# Tuning a minibinder for cyclin-dependent kinase inhibitor 3

The target is mouse cyclin-dependent kinase inhibitor 3: MKPPISIQASEFDSSDEEPVDEEQTPIQISWLPLSRVNCSQFLGLCALPGCKFKDVRRNIQKDTEELKSYGIQDVFVFCTRGELSKYRVPNLLDLYQQYGIVTHHHPIPDGGTPDIGSCWEIMEELATCLKNNRKTLIHCYGGLGRSCLAACLLLYLSDSISPQQAIDSLRDVRGSGAIQTIKQYNYLHEFRDKLAAYLSSRDSLSRSVSR

The starting binder is a helical protein of 94 residues: SLISKPLMEKIVRNSRKYMRKGKTERAALFLDRAAVYAERMTSEQIQILKRLLRELRKMVKKVKDPEDREFEQVTIDDALRRFDEALEEIRRQQ

Predicted complex (target, then binder):
């Protein structure tokens, strides 16, 4: 039986050369079709704009301008603030605001998963953006773990699709590295049970509150 | 499933390569990336990478730019914390 998560060995290649300040390549956005969940919109996924790592020193201003030029109206960011500092983009969210991009900051630990209540908030916000025909982008550090998990969960909310079909859809647009950790994989498969328990408990509390 | 022995050897080899060249920022980020996969490592593999991180932390103390030094220290400490959490989880499963 093949493992559900494969690690790309090339992720751990090294380079002897220093990064070169050259004309940077366009930011790479993968557009996930949502037709399987009866939505004509696409959801964009990318790596962290302006990120510095290995041989790449991206320009945060140029990356953000490029997102605006694609018509991005809403962005969901799963990086923690410590992570934004770590990758030398501590002011990224402020820059999005300066460009008129509505920012939905939902920090999730790298390689991890959100708590179920936070996850439901993310799903509700994503669904609202898509219902309002807003061009929506999600990213974390690599656009492979946390971002693909969120996209899979959005697809899986449809009763017509299985967790594996959601993963396959993401791997078709982001590559075989989509869904990075066993924790993320298991969360996706356990999601409906966890969500149902959460919503049932929340409904009980809501009924007991006056109004 | 555990990471393969050749992949672990590649991680160690290339981490040491960056450290020998004094590329402390790259080494820190490289080992931090490896920590994402700690759940796929044995206790022995984790201890090897923690030793590299502790060695790197000593090197980072000599980094001149205080913002670069602080960034690298935080990155190393975050990676060490992840490996410690993975070791604790391994003990809980035994």
């Amino acid at each position: 039986m093949k493992p559900p998560i494969s690690i790309q060995a090339s992720e751990f290649d090294s380079s002897d050369e220093e990064p070169v300040d050259e004309e940077q390549t366009p930011i790479q956005i993968s557009w996930l079709p949502l037709s399987r969940v009866n939505c004509s919109q696409f959801l964009g996924l990318c790596a962290l704009p302006g990120c510095k790592f290995k041989d790449v020193r991206r320009n945060i201003q140029k990356d953000t301008e490029e997102l605006k030029s694609y018509g991005i109206q809403d962005v969901f960011v799963f990086c923690t603030r410590g992570e934004l500092s770590k990758y030398r983009v501590p002011n990224l969210l402020d820059l999005y605001q300066q460009y008129g991009i509505v920012t939905h900051h939902h920090p999730i630990p790298d390689g991890g998963t959100p708590d179920i209540g936070s996850c439901w908030e993310i799903m509700e916000e994503l669904a609202t953006c898509l219902k309002n025909n807003r061009k929506t982008l999600i990213h974390c550090y690599g656009g492979l773990g946390r971002s693909c998990l969120a996209a899979c969960l959005l697809l899986y909310l449809s009763d017509s699709i299985s967790p594996q079909q959601a993963i396959d859809s993401l791997r078709d647009v982001r590559g075989s590295g989509a869904i990075q950790t066993i924790k993320q994989y298991n969360y996706l498969h356990e999601f409906r049970d966890k969500l149902a328990a959460y919503l049932s408990s929340r409904d009980s509390l809501s009924r007991s509150v006056s109004r | 499933s555990l990471i393969s022995k050749p992949l672990m050897e590649k991680i160690v080899r290339n981490s040491r390569k960056y450290m020998r060249k004094g590329k402390t920022e790259r080494a820190a980020l490289f080992l931090d990336r490896a920590a994402v996969y700690a759940e796929r490592m044995t206790s022995e593999q984790i201890q090897i990478l923690k030793r590299l991180l502790r060695e790197l932390r000593k090197m980072v103390k000599k980094v001149k730019d205080p913002e670069d030094r602080e960034f690298e220290q935080v990155t190393i400490d975050d990676a060490l914390r992840r490996f410690d959490e993975a070791l604790e989880e391994i003990r809980r499963q035994q």

The binder's first helix follows the target's N-terminal stretch, where hydrophobic I7 and F12 lead into acidic D13 and D16. Its second and fourth helices face target F53, K86, R88 and D110, and a loop reaches target I182. All structures and binding effects described here are computed, with none measured. Each design is compared with the parent sequence, meaning the best one so far.

## R40Q

Binder R40 lies in a loop against target I7 and I182. What happens when it becomes glutamine?

The design outperforms the start by a wide margin in silico and becomes the parent sequence. Q40 leaves I7 but stays against I182 and hydrogen-bonds to its backbone. A shorter, neutral amide probably suits this hydrophobic spot better than a charge.

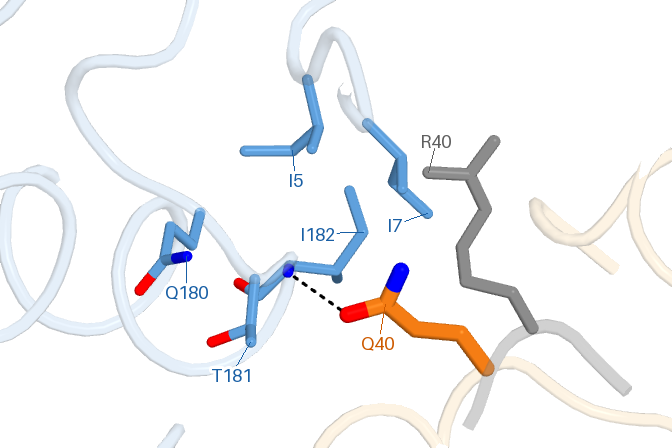
R40Q near target I7 and I182, with the old side chain gray, the new one orange and target residues blue. Each close-up shows one of several predicted models, with close polar atoms joined by dashes; the text counts only contacts that most of the models share.

## K21R and E25Y

Binder K21, in helix 1, forms a salt bridge with target D16, as E25, in helix 2, does with target R88. How do arginine and tyrosine compare?

Predicted binding is slightly weaker, so neither stays. R21 keeps its bridge, while Y25 hydrogen-bonds to target R88 and the K86 backbone. These bonds may not quite repay the lost charge pair.

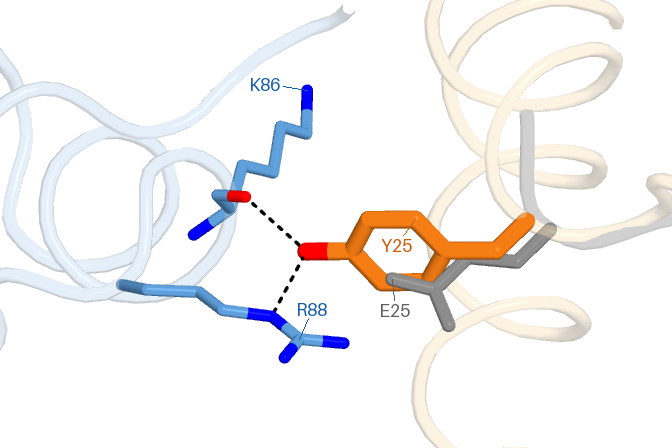
E25Y beside target K86 and R88.

## F30M

In helix 2, binder F30 rests against target F12. Does swapping its ring for methionine matter?

The design performs about like the parent sequence in silico and is set aside. M30 also touches F12, suggesting that a flexible hydrophobic chain serves as well as a ring.

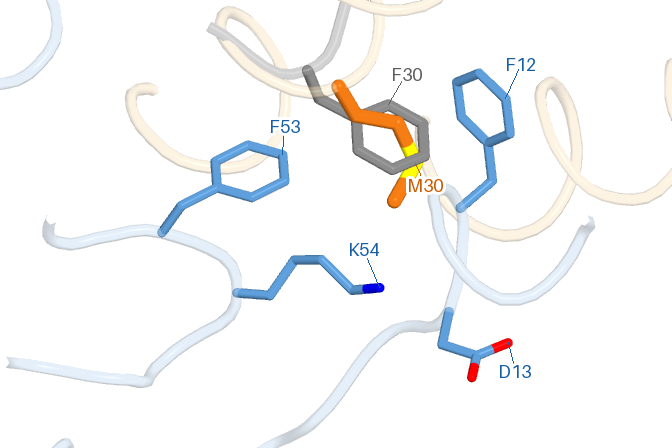
F30M with target F12, D13, F53 and K54.

## I11T and N14H

In helix 1, binder I11 touches target F12, while N14 hydrogen-bonds to that residue's backbone and meets target S14. What do threonine and histidine bring?

The pair underperforms in silico and is dropped. T11 still reaches F12, and H14 adds a bond to the S14 backbone, but binder K10 loses its bond to target A9. Poorer hydrophobic cover or a shifted helix could be responsible.

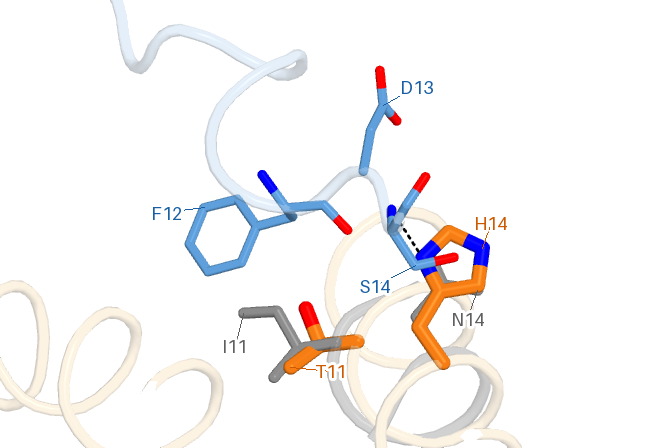
I11T and N14H along target F12, D13 and S14.

## L29E and F30M

Binder L29, in helix 2, contacts target F53 and K86, and its neighbor F30 contacts target F12. What if they become glutamate and methionine?

This design is predicted to bind far more tightly, and both mutations carry forward. M30 stays on F12, while E29 lies against target F53 and K54 and hydrogen-bonds to the K54 backbone. Since F30M alone changes little, the gain likely comes from E29, whose acidic tip suits these basic surroundings.

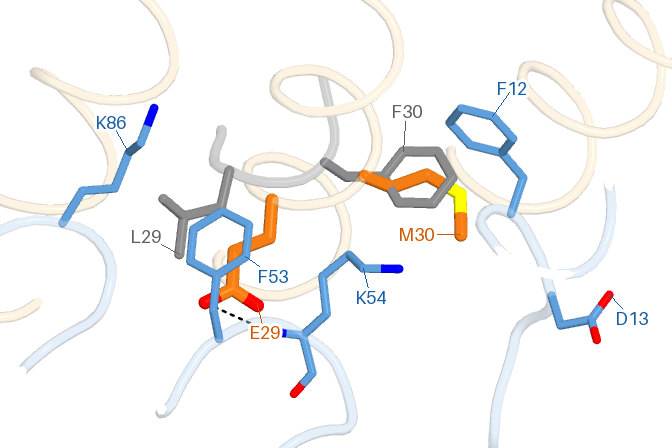
L29E and F30M among target F12, F53, K54 and K86.

## K10F

Binder K10, in helix 1, pairs with target D13 and hydrogen-bonds to the backbone of target A9. How does phenylalanine fare here?

It underperforms in silico, so lysine remains. F10 touches target A9 and S14, but its ring can supply neither polar interaction, which probably explains the loss.

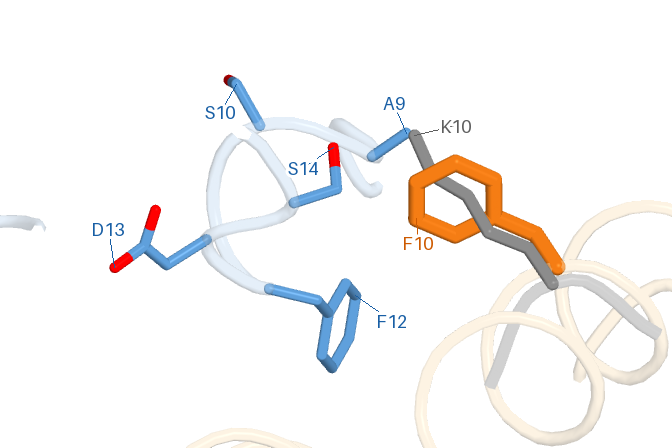
K10F near target A9, D13 and S14.

## E25Q

Binder E25 forms a salt bridge with target R88. What follows when glutamine removes the charge?

Predicted binding hardly moves, and the parent sequence stands. Q25 only grazes R88, so this bridge appears to contribute little.

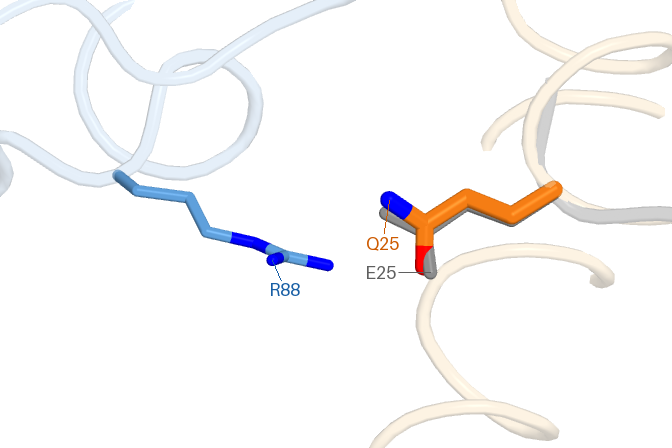
E25Q opposite target R88.

## E29L and D32N

In helix 2, binder E29 bonds to the target's K54 backbone, while binder D32 touches target F53 and pairs with K86. What if both acids turn neutral?

The design underperforms heavily in silico and is discarded. L29 returns to F53 and K86 without the backbone bond, and N32 holds K86 by just a hydrogen bond. Reversing L29E plausibly costs much, though the share due to D32N is unknown.

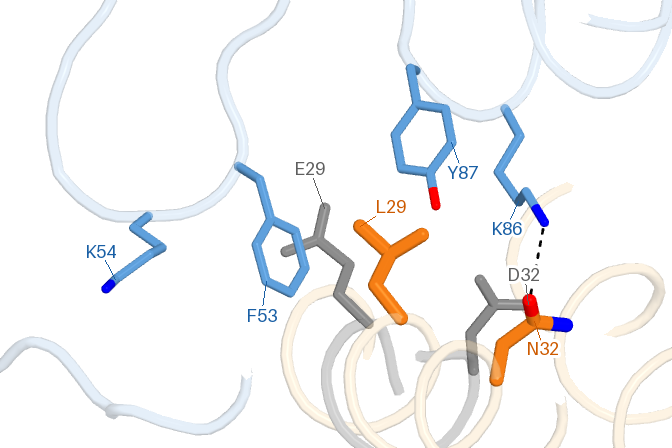
E29L and D32N with target F53, K54 and K86.

## R82Y

From helix 4, binder R82 hydrogen-bonds to the backbone of target D110. What does tyrosine do in its place?

Binding is predicted to be far weaker, and arginine stays. The modelled complex is too uncertain to read contacts from. A rigid ring may fit poorly, or the positive charge may matter.

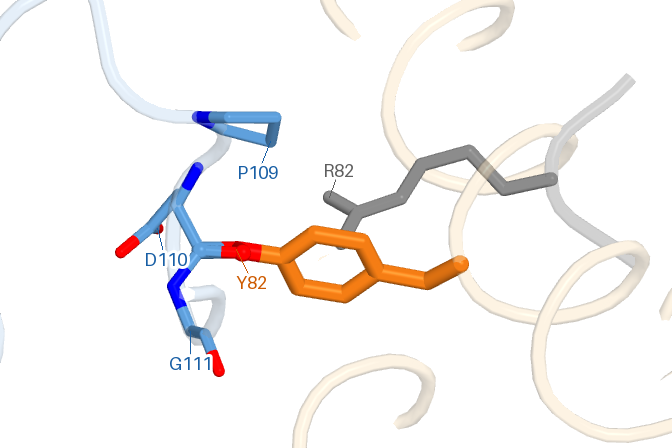
R82Y near target P109, D110 and G111.

## S1V and E29W

The binder's terminal S1 brushes target I182, and its E29 lies along target F53 and K54. How do valine and tryptophan change things?

Together they underperform by a large margin in silico and are left behind. V1 meets target P4. W29 still touches F53 and K54 but lacks the charge and backbone bond, again suggesting that hydrophobic contact is insufficient here, although S1V may contribute.

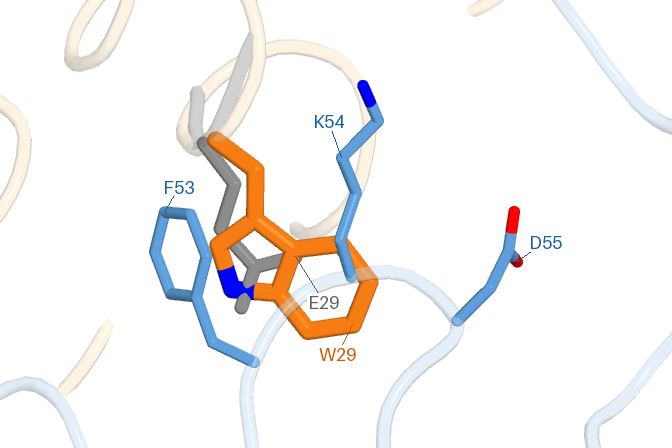
E29W beside target F53, K54 and D55.

## Q40R and R51K

Binder Q40 bonds to the target's I182 backbone, whereas R51, in binder helix 3, has no lasting target contact. What comes of arginine at 40 and lysine at 51?

The design is expected to bind much more weakly and is not kept. K51 stays off the interface, while R40 regains target I7 and trades the I182 backbone bond for one to target I5. Losing glutamine is the likelier cause, given the result of R40Q alone.

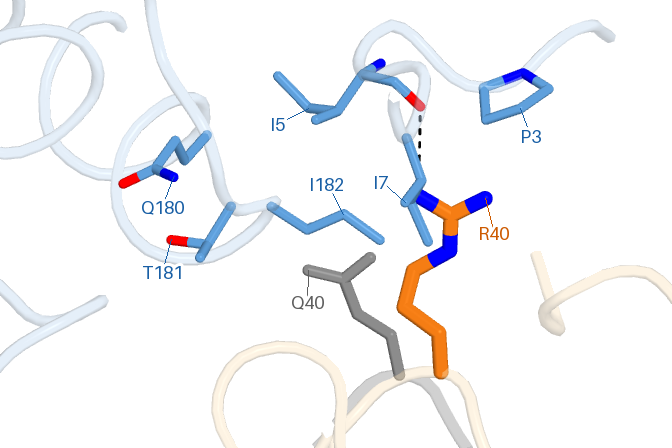
Q40R among target I5, I7 and I182.

## T75V and R82K

In helix 4, binder T75 skims target K86, and binder R82 bonds to the target's D110 backbone. Where do valine and lysine lead?

This design slightly outperforms the parent sequence in silico and replaces it. V75 settles against target F53 and K86, and binder D78 gains a salt bridge to K86. K82 loses the D110 bond and sits near the like charge of K86. Better packing may outweigh that repulsion, but neither mutation is tested alone.

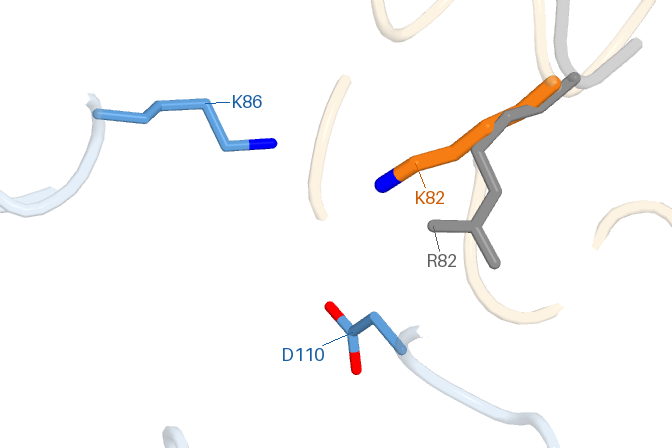
R82K with target K86 and D110.

## D32Y and Y37S

Binder D32 pairs with target K86. Farther along helix 2, Y37 touches target I7, F12 and T181 and hydrogen-bonds to E11 and Q180. What if position 32 gains a ring and 37 loses one?

Computed binding is far weaker, so both mutations are rejected. No reliable arrangement of the complex emerges. Tyrosine cannot replace the charge pair and serine is probably too short to reach Y37's partners, so either could be responsible.

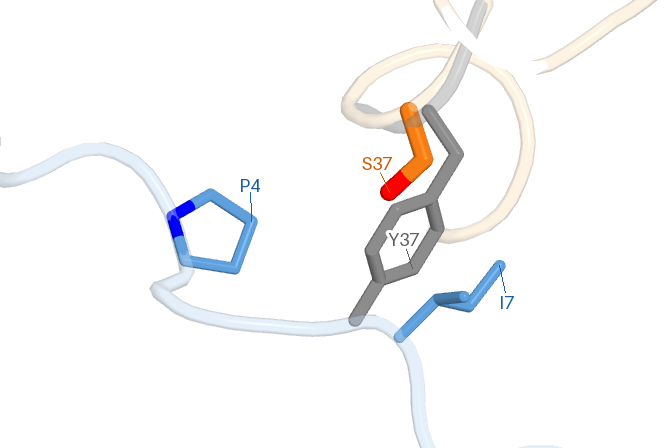
Y37S near target P4 and I7, with the old binder laid onto the new pose.

## K10W and V75E

Binder K10 engages target A9 and D13, while binder V75 touches target F53 and K86. How do tryptophan and glutamate perform?

They underperform sharply in silico and go no further. The binder's placement is uncertain, so contacts offer no explanation. W10 may repeat the problem of K10F, and E75 may put a charge where a nonpolar group fits better.

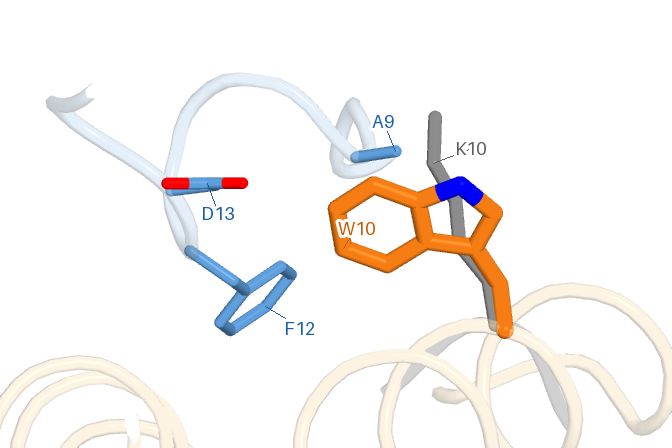
K10W near target A9, F12 and D13, with the old binder overlaid on the new pose.

## Y18L

Binder Y18, in helix 1, leans on target S14 and hydrogen-bonds to the S15 backbone. What difference does leucine make?

Very little in silico, and the parent sequence is retained. L18 makes only glancing contact with those serines. Tyrosine's bond may be dispensable, or new bonds between binder S1 and target I5 may compensate.

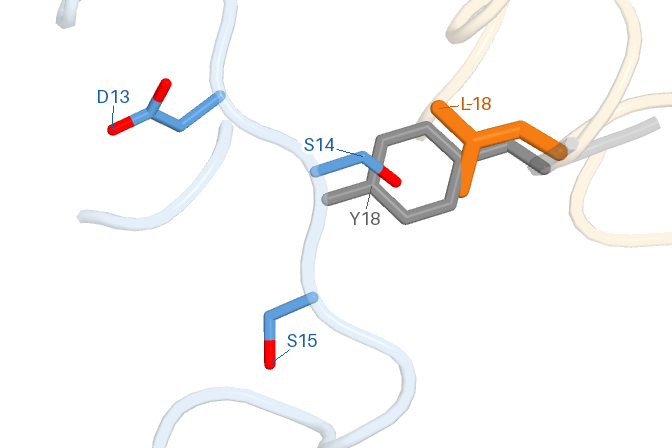
Y18L alongside target D13, S14 and S15.

## S1Y and Y18N

Binder S1 lightly touches target I182, and binder Y18 meets target S14 and S15. What happens with tyrosine at the terminus and asparagine at 18?

The prediction is essentially level, and neither mutation is adopted. Y1 lies against target P4, I5 and I182, while N18 scarcely reaches S14. The effects may cancel, or both may be small.

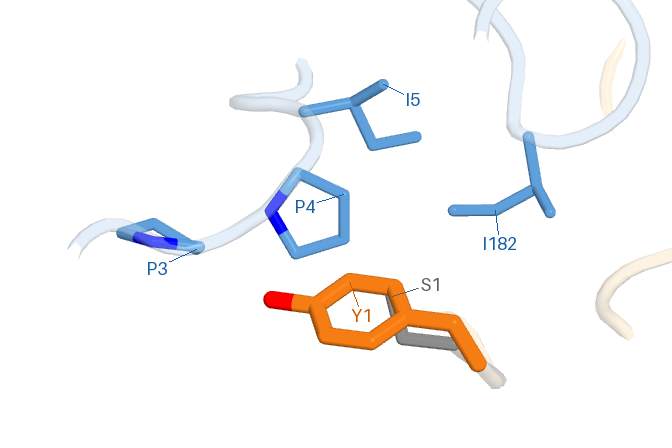
S1Y among target P4, I5 and I182.

## R33K and Q73E

Binder R33, in helix 2, bridges target E11 and D110, hydrogen-bonds to Y87 and touches F53, K54 and Y141. Binder Q73, in helix 4, has no stable target partner. What do lysine and glutamate change?

The design is predicted to bind far more weakly and is dropped. K33 loses both bridges, reaching only target F12 and the E11 backbone, and E73 remains unengaged. Arginine's broad, branched tip probably links partners that lysine's single amine cannot.

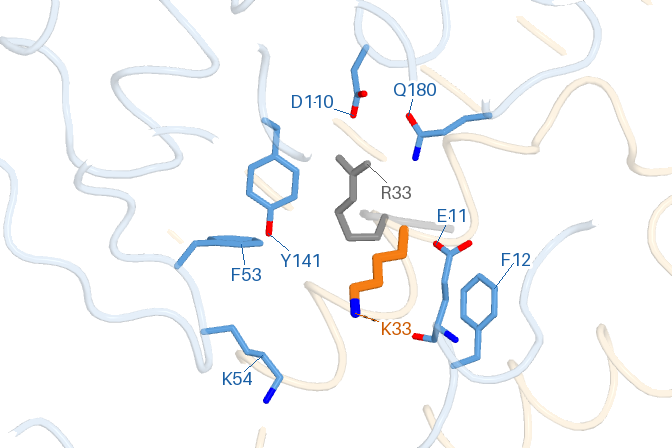
R33K among target E11, F12, F53, D110 and Y141.

## D78E and D84E

In helix 4, binder D78 pairs with target K86, while binder D84 makes no persistent target contact. Does lengthening each by one carbon matter?

The design underperforms slightly in silico, so both aspartates stay. Neither glutamate holds the target, suggesting that the K86 bridge depends on length as well as charge.

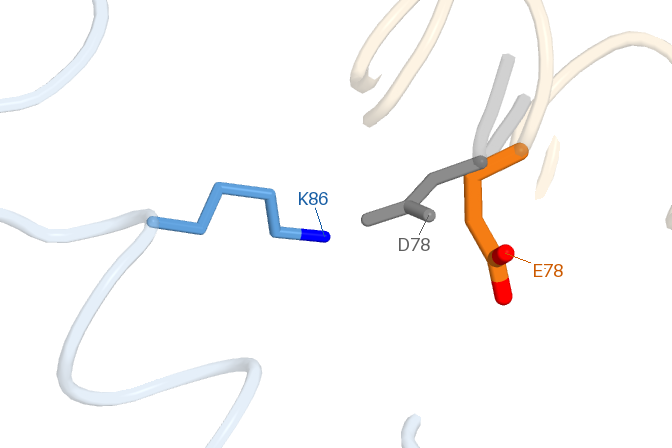
D78E with target K86.

## What the predictions favor

The best design carries L29E, F30M, R40Q, T75V and R82K, and is predicted to bind far more tightly than the start: SLISKPLMEKIVRNSRKYMRKGKTERAAEMLDRAAVYAEQMTSEQIQILKRLLRELRKMVKKVKDPEDREFEQVVIDDALRKFDEALEEIRRQQ

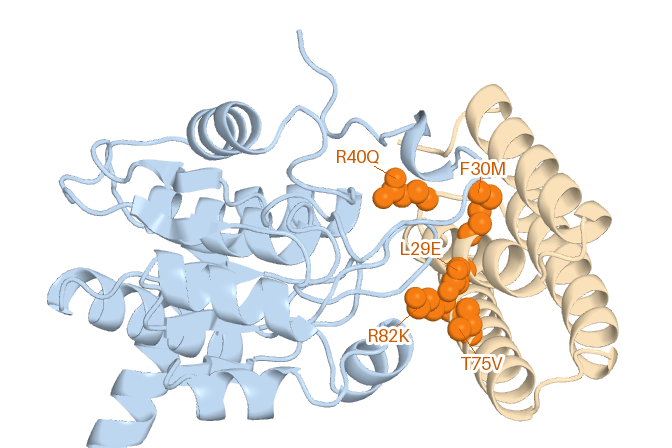
The whole final complex, with the target pale blue, the binder pale orange and side chains that differ from the start as orange spheres.

The clearest predicted gains come from a neutral amide at binder position 40, bonded to the target's I182 backbone, and a glutamate at 29, which in the best design reaches target F53, K54 and R88. The predictions also favor lysine at 10, opposite target D13. Paired mutations give less direct support for arginine at 33, tyrosine at 37, valine at 75 and aspartates at 32 and 78 facing target K86.

Target F12 is covered by the binder's nonpolar L7, I11, M30 and A34, with phenylalanine serving about equally at 30. Binder positions 18 and 25 tolerate some change.

The predictions argue against aromatic rings at 10 or 82, hydrophobic replacements at 29 and arginine at 40. Overall, they favor side chains that lie against this target's hydrophobic patches while placing a polar tip on a nearby backbone group or opposite charge.